# Swapping side chains on a minibinder for a bacterial chemotaxis protein

A proline sits in a strand of the target, a chemotaxis protein from Alphaproteobacteria, with valines and an isoleucine for neighbours. Its ring is part of the surface met by the 71-residue helical minibinder studied here.

Target sequence: MSIVPGKHDFQHFWADRDEVAVLTFNLNGETFAIEAITVQEIIDLLPETKVPGAKPFVSSVINFRGKVIPLADIRLAFGMEATEPTIDSRIIVIELDLDGETTLTGIRTDRVFEVTTLAHSASEPPPSVGMRWRPDFIECLVKRDGEFIILPNLQAIFSSTSDRIAASAAGLATN

Starting binder: NDELEDMIKQMRTIFKLFPDFGEYMMDALESIDSDEEIDEFFEDFKKNFPDFGDDIIEVFKKFFIILRKNR

The two are predicted to dock like this:
Amino acid sequence: MSIVPGKHDFQHFWADRDEVAVLTFNLNGETFAIEAITVQEIIDLLPETKVPGAKPFVSSVINFRGKVIPLADIRLAFGMEATEPTIDSRIIVIELDLDGETTLTGIRTDRVFEVTTLAHSASEPPPSVGMRWRPDFIECLVKRDGEFIILPNLQAIFSSTSDRIAASAAGLATN
Amino acid sequence: NDELEDMIKQMRTIFKLFPDFGEYMMDALESIDSDEEIDEFFEDFKKNFPDFGDDIIEVFKKFFIILRKNR
């Protein structure tokens, strides 16, 4: 869902491309994809450190090759249960542009599939009603082989200011 | 060097993503006047936040040293 007239952010993902290479992965039984060019590495789970007072879905850091990077479980941003890790669980390390700064961040997944190509012509905006997920956290849906692949808006997820208010309402802030 | 610049950029993002923690860390840095005070702060930090391992604390110490020299 675009909040801004003209829908500039929705078009930015495809940027007039007919196809995009993506890495697909599983979160709680749903298939997600992120642009493959942003992926730096796929690694096994690492010990994570909870950061005090953090918002729910970006609440931890990890040590990636001597760098402290945030670890997100974007399932929480989509209202999904954060189930226990399995032998298939992975962290995808990506470069993400946050406020004009290229930043390494980790995304916890239930399983990583493969790099594949998605067609712009098969893309759809998220439904405006009836969706259990926040539409502003979704770039688009792409239908492939009878299923929908969800392309998350990682910048919106990481930049959400409403999470600080929700954390305070839940009594998680310790000012 | 380029590693130091990358570390500064990444740490700024960490503090933006965790603003209460970031405020705590930047307030401490503002009051620190020496490397000995950095060491003292992180000894107390380890007691107050035992979940942080030494490897992450070492990254924070390097960040404090660099920013103090450049403020």

That proline is the target's Pro70. At the start, the binder's first helix and the following loop lie against it, the second helix touches target Val51, and the fourth helix rests on target Asn63 and Val68. All structures and binding verdicts here come from predicted interfaces, with no experiment behind them. Each candidate is made from the best design so far, called the parent sequence.

## 1. M7F and K9R

What happens when the binder's first helix trades Met7 for phenylalanine and Lys9 for arginine?

Prediction: The candidate is expected to be a stronger binder, and it becomes the parent sequence. Lys9 only rests against target Glu101, whereas Arg9 adds a salt bridge to it and a hydrogen bond to the backbone of target Thr102. Phe7 grazes target Gly66, where Met7 has no lasting contact. The arginine's polar bonds may help, but neither swap is tested alone.

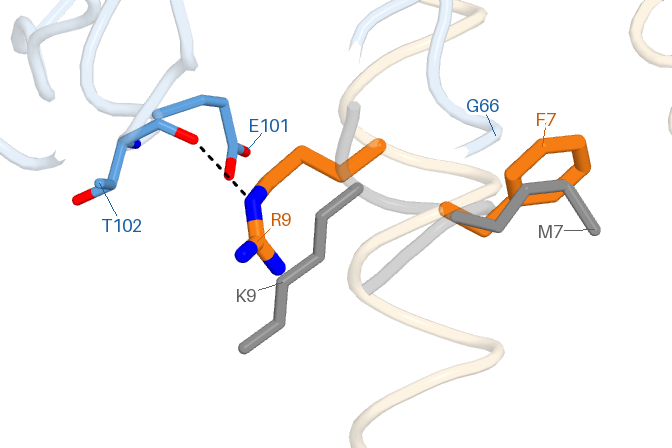
K9R and M7F beside target Gly66, Glu101 and Thr102, with old side chains gray, new ones orange and target residues blue. Dashes in these pictures mark polar contacts in a single prediction; the text counts only contacts that most of the models share.

## 2. I14T

How does a small, polar threonine fare in place of the first helix's Ile14?

Prediction: This swap is predicted to boost binding and is carried forward. Ile14 lies against target Val61, Val68, Ile69 and Pro70. Thr14 gives up Val61 but hydrogen-bonds to the backbone of Val68, which probably explains the gain: a hydroxyl can pair with a strand's backbone while a methyl group suits the nonpolar surroundings. Binder Gln10 also settles against target Lys67 and Ile69, and binder Leu17 reaches target Phe158, although the Arg9 salt bridge and a Gln10 bond to the Val68 backbone disappear.

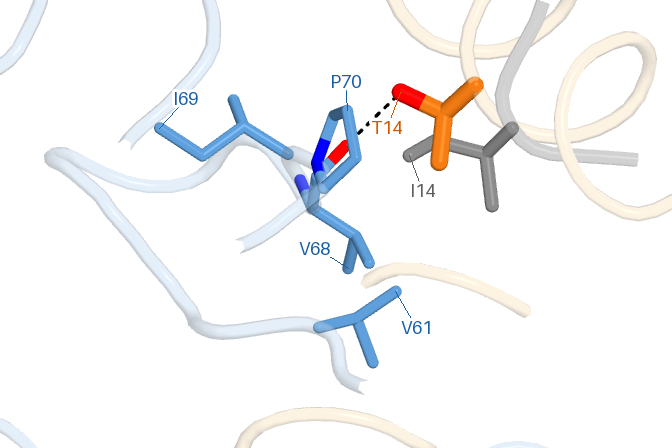
I14T with target Val61, Val68, Ile69 and Pro70.

## 3. L17I

Does it matter if Leu17, further along the binder's first helix, becomes its isomer isoleucine?

Prediction: Predicted affinity is about the same, so the parent sequence stays. Leu17 touches target Pro70, Leu98 and Phe158. Isoleucine, which branches closer to the backbone, loses Phe158 at no apparent cost.

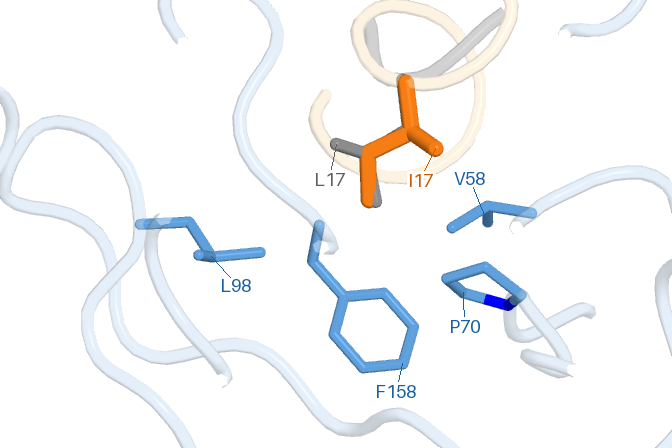
L17I with target Val58, Pro70, Leu98 and Phe158.

## 4. L17V

What if the same leucine shrinks to valine?

Prediction: Binding is expected to hold steady, and the swap is not kept. Val17 loses target Leu98 as well as Phe158 but still meets Pro70. A nonpolar side chain that reaches the proline seems sufficient here.

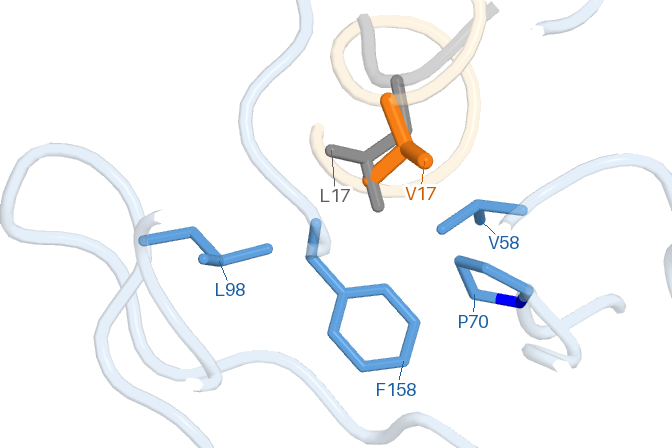
L17V with target Val58, Pro70, Leu98 and Phe158.

## 5. P19R and V59Q

What follows from arginine at position 19 in the binder's second helix, together with glutamine at 59 in its fourth?

Prediction: The pair is expected to leave affinity much as it is, and neither swap is adopted. Position 19 has no settled target contact as proline or arginine. Gln59 lies on target Gly66 and Val68 just as valine does. Elsewhere, binder Gly53 gains a backbone hydrogen bond to target Thr49 and binder Ile56 meets target Val61, while the first helix loses some packing against target Lys67 and Ile69.

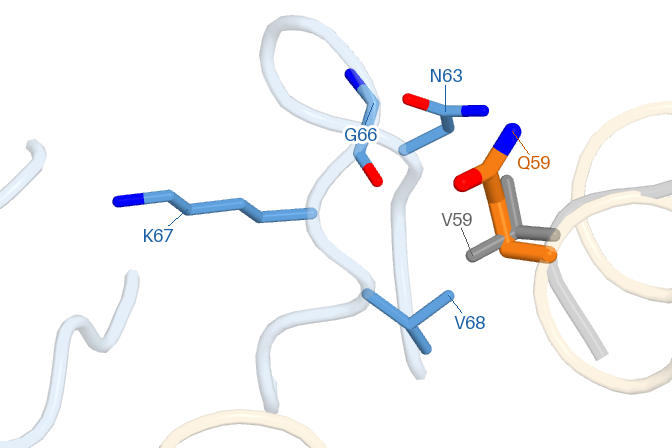
V59Q with target Asn63, Gly66, Lys67 and Val68.

## 6. D6I and F18Y

Suppose the first helix's Asp6 becomes isoleucine and Phe18, in the next loop, becomes tyrosine. How does the binder respond?

Prediction: Predicted binding is essentially unchanged, and the parent sequence stands. Either residue at position 6 only brushes target Lys67. Phe18 nestles among target Val51, Ala54, Val58, Ser59, Val61 and Pro70. Tyrosine keeps most of this packing and hydrogen-bonds to the backbones of Val58 and Ser60. Those bonds may merely repay the cost of taking its hydroxyl out of water.

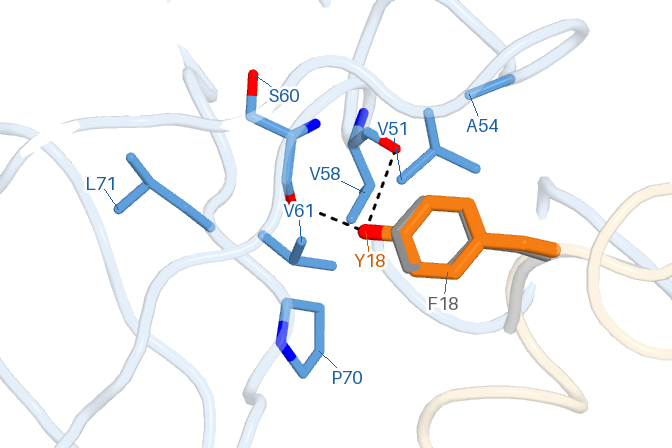
F18Y among target Val51, Ala54, Val58, Ser60, Val61 and Pro70.

## 7. F21W

What does the larger ring system of tryptophan do at Phe21, in the binder's second helix?

Prediction: The candidate is expected to bind about as well as the parent sequence, which is retained. Phe21 leans on target Val51, and tryptophan extends that contact to Pro52. There appears to be room for extra bulk beside this target loop, but little reward for it.

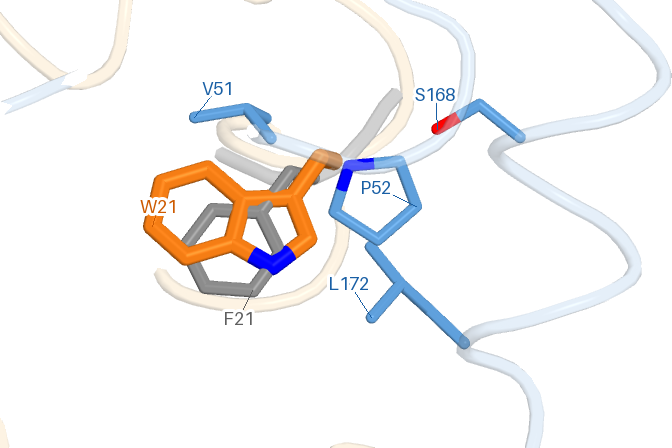
F21W with target Val51, Pro52, Ser168 and Leu172.

## 8. V59E

How does a negative charge fare at the binder's Val59?

Prediction: Computed affinity stays level, and valine remains. Glu59 still rests on target Gly66 and Val68, while binder Thr14 slips off target Ile69. The glutamate's methylene groups may supply the packing while its charge stays in water.

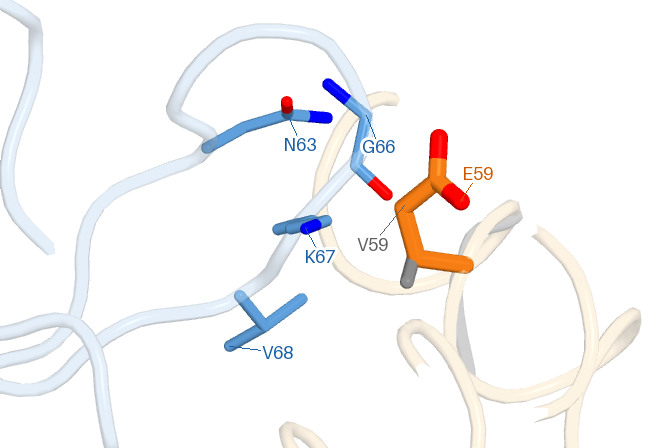
V59E with target Asn63, Gly66, Lys67 and Val68.

## 9. Q10V

What happens when the first helix's Gln10 gives way to a short, nonpolar valine?

Prediction: No real change in binding is predicted, so Gln10 stays. Glutamine touches target Lys67, Ile69 and Leu104 and hydrogen-bonds to the Leu104 backbone. Valine retains only Lys67, which binder Met11 now also meets. The hydrogen bond seems dispensable, or else the new packing offsets its loss.

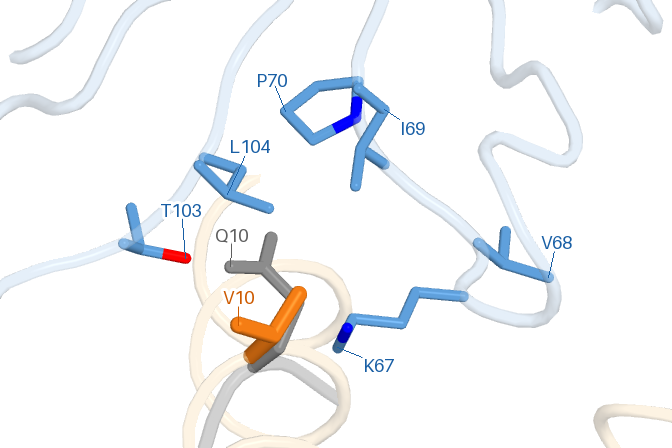
Q10V with target Lys67, Val68, Ile69, Pro70, Thr103 and Leu104.

## 10. F21E

What comes of replacing the binder's Phe21 with glutamate?

Prediction: This swap is expected to reduce affinity sharply and is discarded. Where the ring sits against target Val51, Glu21 only skims Val51 and Pro52. Other contacts go too: binder Leu17 leaves target Phe158, binder Phe18 leaves target Pro70, and binder Phe49 leaves target Pro52. A carboxylate probably suits this nonpolar patch poorly, and the ring may also help hold its neighbours in place.

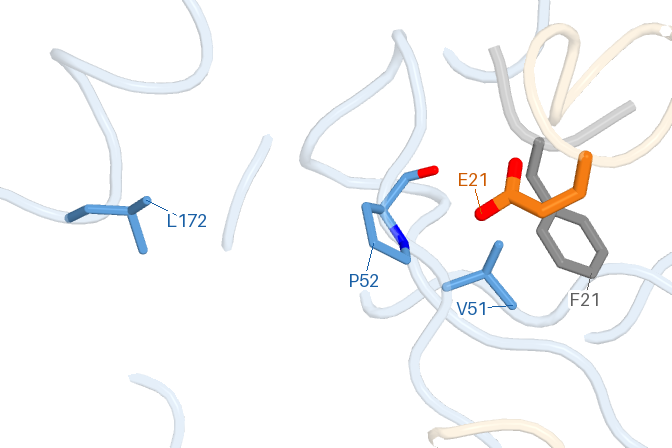
F21E with target Val51, Pro52 and Leu172.

## 11. T14I and F52S

What if binder position 14 returns to isoleucine while Phe52, in the loop before the fourth helix, becomes serine?

Prediction: The candidate is expected to be a far weaker binder, and the parent sequence is kept. Ile14 still contacts target Val68, Ile69 and Pro70 but cannot form threonine's hydrogen bond, though binder Gln10 now bonds to the Val68 backbone. Phe52 covers target Thr49 and Pro52, whereas serine hardly reaches Thr49. Undoing I14T plausibly costs something, as may removing the ring, but their shares cannot be separated.

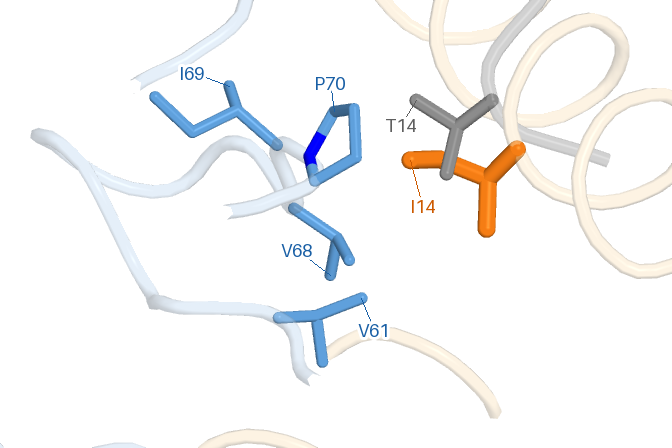
T14I with target Val61, Val68, Ile69 and Pro70.

## 12. S31K and V59Q

How does glutamine at binder position 59 fare when paired with lysine at 31, in the second helix?

Prediction: Predicted affinity is comparable to that of the parent sequence, and both swaps are set aside. Neither Ser31 nor Lys31 engages the target consistently. Gln59 again preserves valine's contacts with target Gly66 and Val68. Some packing on target Ile62, Lys67 and Ile69 is lost without evident penalty.

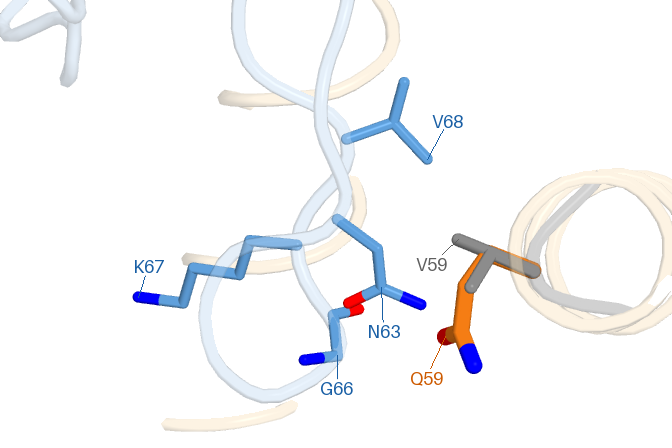
V59Q beside target Asn63, Gly66, Lys67 and Val68.

## 13. I56T

What does threonine do in place of Ile56, in the binder's fourth helix?

Prediction: The swap is predicted to be neutral for binding and is not carried forward. Ile56 lies against target Ile62, Asn63 and Val68, while Thr56 makes only glancing contact with Asn63 and Val68. Unlike Thr14, it finds no hydrogen bond to the target. The contacts do not explain why the looser fit is tolerated.

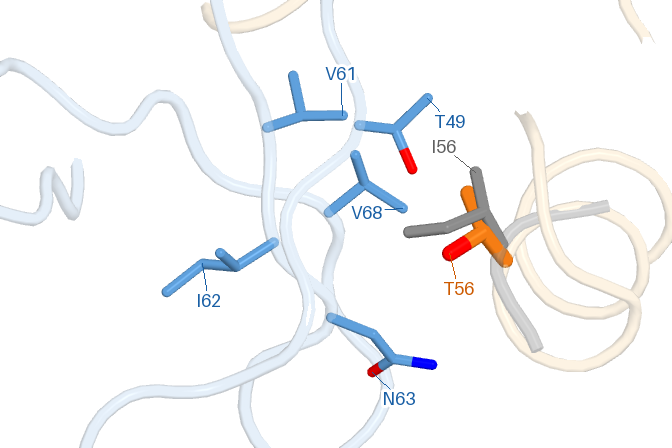
I56T with target Thr49, Val61, Ile62, Asn63 and Val68.

## 14. R9Y and F18Y

What results from tyrosines at both Arg9 and Phe18 of the binder?

Prediction: Modelled binding remains about the same, leaving the parent sequence in place. Arg9 rests on target Glu101, whereas Tyr9 lies against Thr102 and bonds to its backbone. Tyr18 again bonds to the backbones of target Val58 and Ser60. Binder Thr13 adds a hydrogen bond to target Thr103, and binder Lys16 a salt bridge to target Glu101. Competition from water may be why these polar contacts bring no net gain.

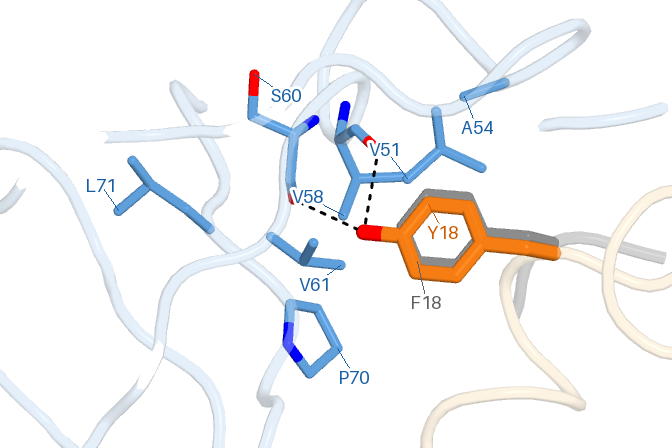
F18Y beside target Val51, Ala54, Val58, Ser60, Val61 and Pro70.

## 15. Q10W and F21Y

How does the binder fare with tryptophan at position 10 and tyrosine at 21?

Prediction: Predicted affinity is much lower, and the candidate is dropped. It cannot be placed reliably on the target, so there are no new contacts to interpret. Tryptophan might crowd glutamine's spot beside target Lys67, Ile69 and Leu104, or tyrosine's hydroxyl might sit badly near target Val51. Either swap, or both, could be responsible.

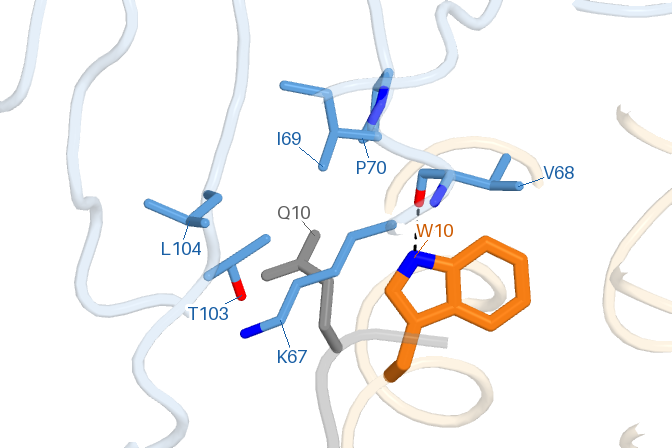
Q10W with target Lys67, Val68, Ile69, Pro70, Thr103 and Leu104.

## 16. Y24V

What happens when Tyr24, in the binder's second helix, is cut down to valine?

Prediction: Affinity is expected to be similar, and the parent sequence continues. Neither side chain keeps up contact with the target, so this position probably contributes little to the interface.

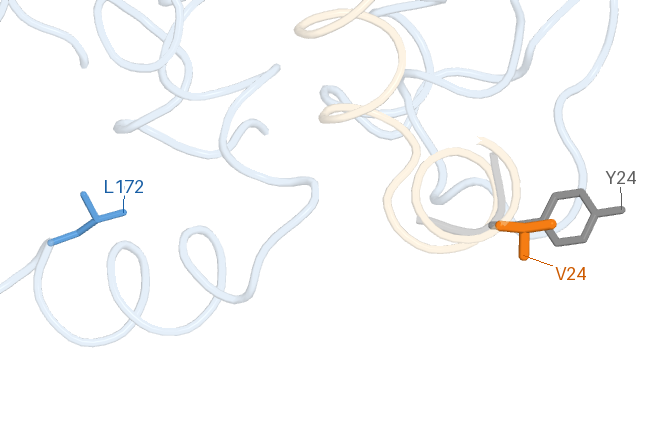
Y24V with target Leu172.

## 17. F21L

How does leucine, nonpolar but without a ring, compare with the binder's Phe21?

Prediction: The candidate is expected to be an equally good binder, so phenylalanine stays. Leu21 preserves the contact with target Val51, and binder Arg9 regains its salt bridge to target Glu101. Since leucine and tryptophan both serve and glutamate does not, nonpolar bulk seems to matter more here than aromaticity.

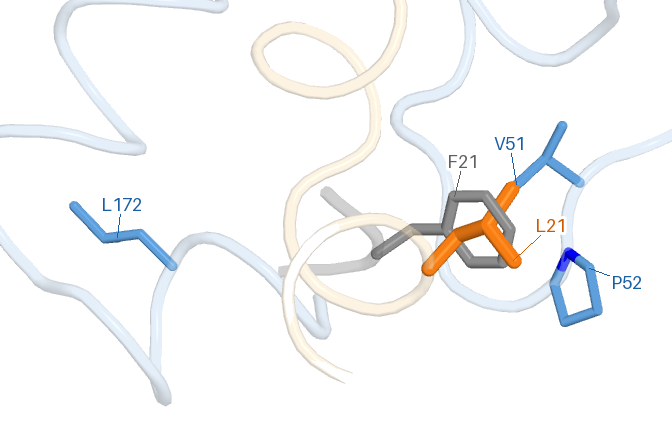
F21L with target Val51, Pro52 and Leu172.

## The resulting design

The best design overall is candidate 2, which carries M7F, K9R and I14T. It is expected to be a far stronger binder than the starting design, and its interface is predicted with confidence.

Final binder: NDELEDFIRQMRTTFKLFPDFGEYMMDALESIDSDEEIDEFFEDFKKNFPDFGDDIIEVFKKFFIILRKNR

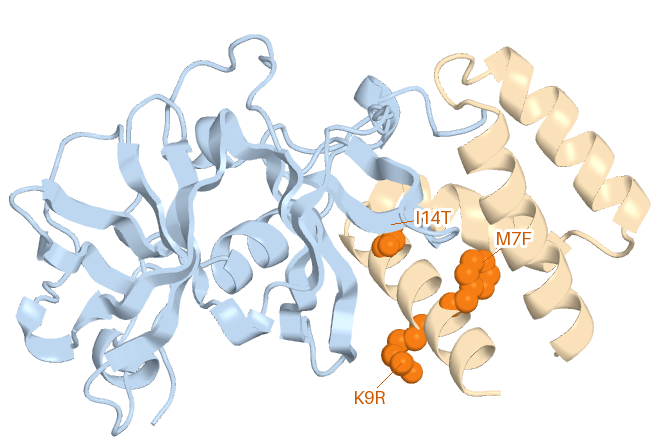
The whole final complex, with the target pale blue, the binder pale orange and the side chains that differ from the start as orange spheres.

## What this target wants from a binder

The predictions favor a largely nonpolar face with a well-placed hydroxyl. That hydroxyl belongs to binder Thr14, which bonds to the backbone of target Val68 while lying against Ile69 and Pro70. Phe7 and Arg9 are favored as a pair.

Around target Pro70, binder position 18 suits phenylalanine or tyrosine, and position 17 accepts leucine, isoleucine or valine. Against the target loop holding Val51 and Pro52, the predictions call for a sizeable hydrophobic side chain at binder position 21, with binder Phe49 and Phe52 covering the same loop. The fourth helix is more forgiving, tolerating threonine at 56 and glutamine or glutamate at 59.

The predictions argue against glutamate at binder position 21, against T14I combined with F52S, and against Q10W combined with F21Y. They also give little reason to add hydrogen bonds for their own sake, since candidates that gain them through tyrosine at 9 or 18 show no rise in predicted affinity.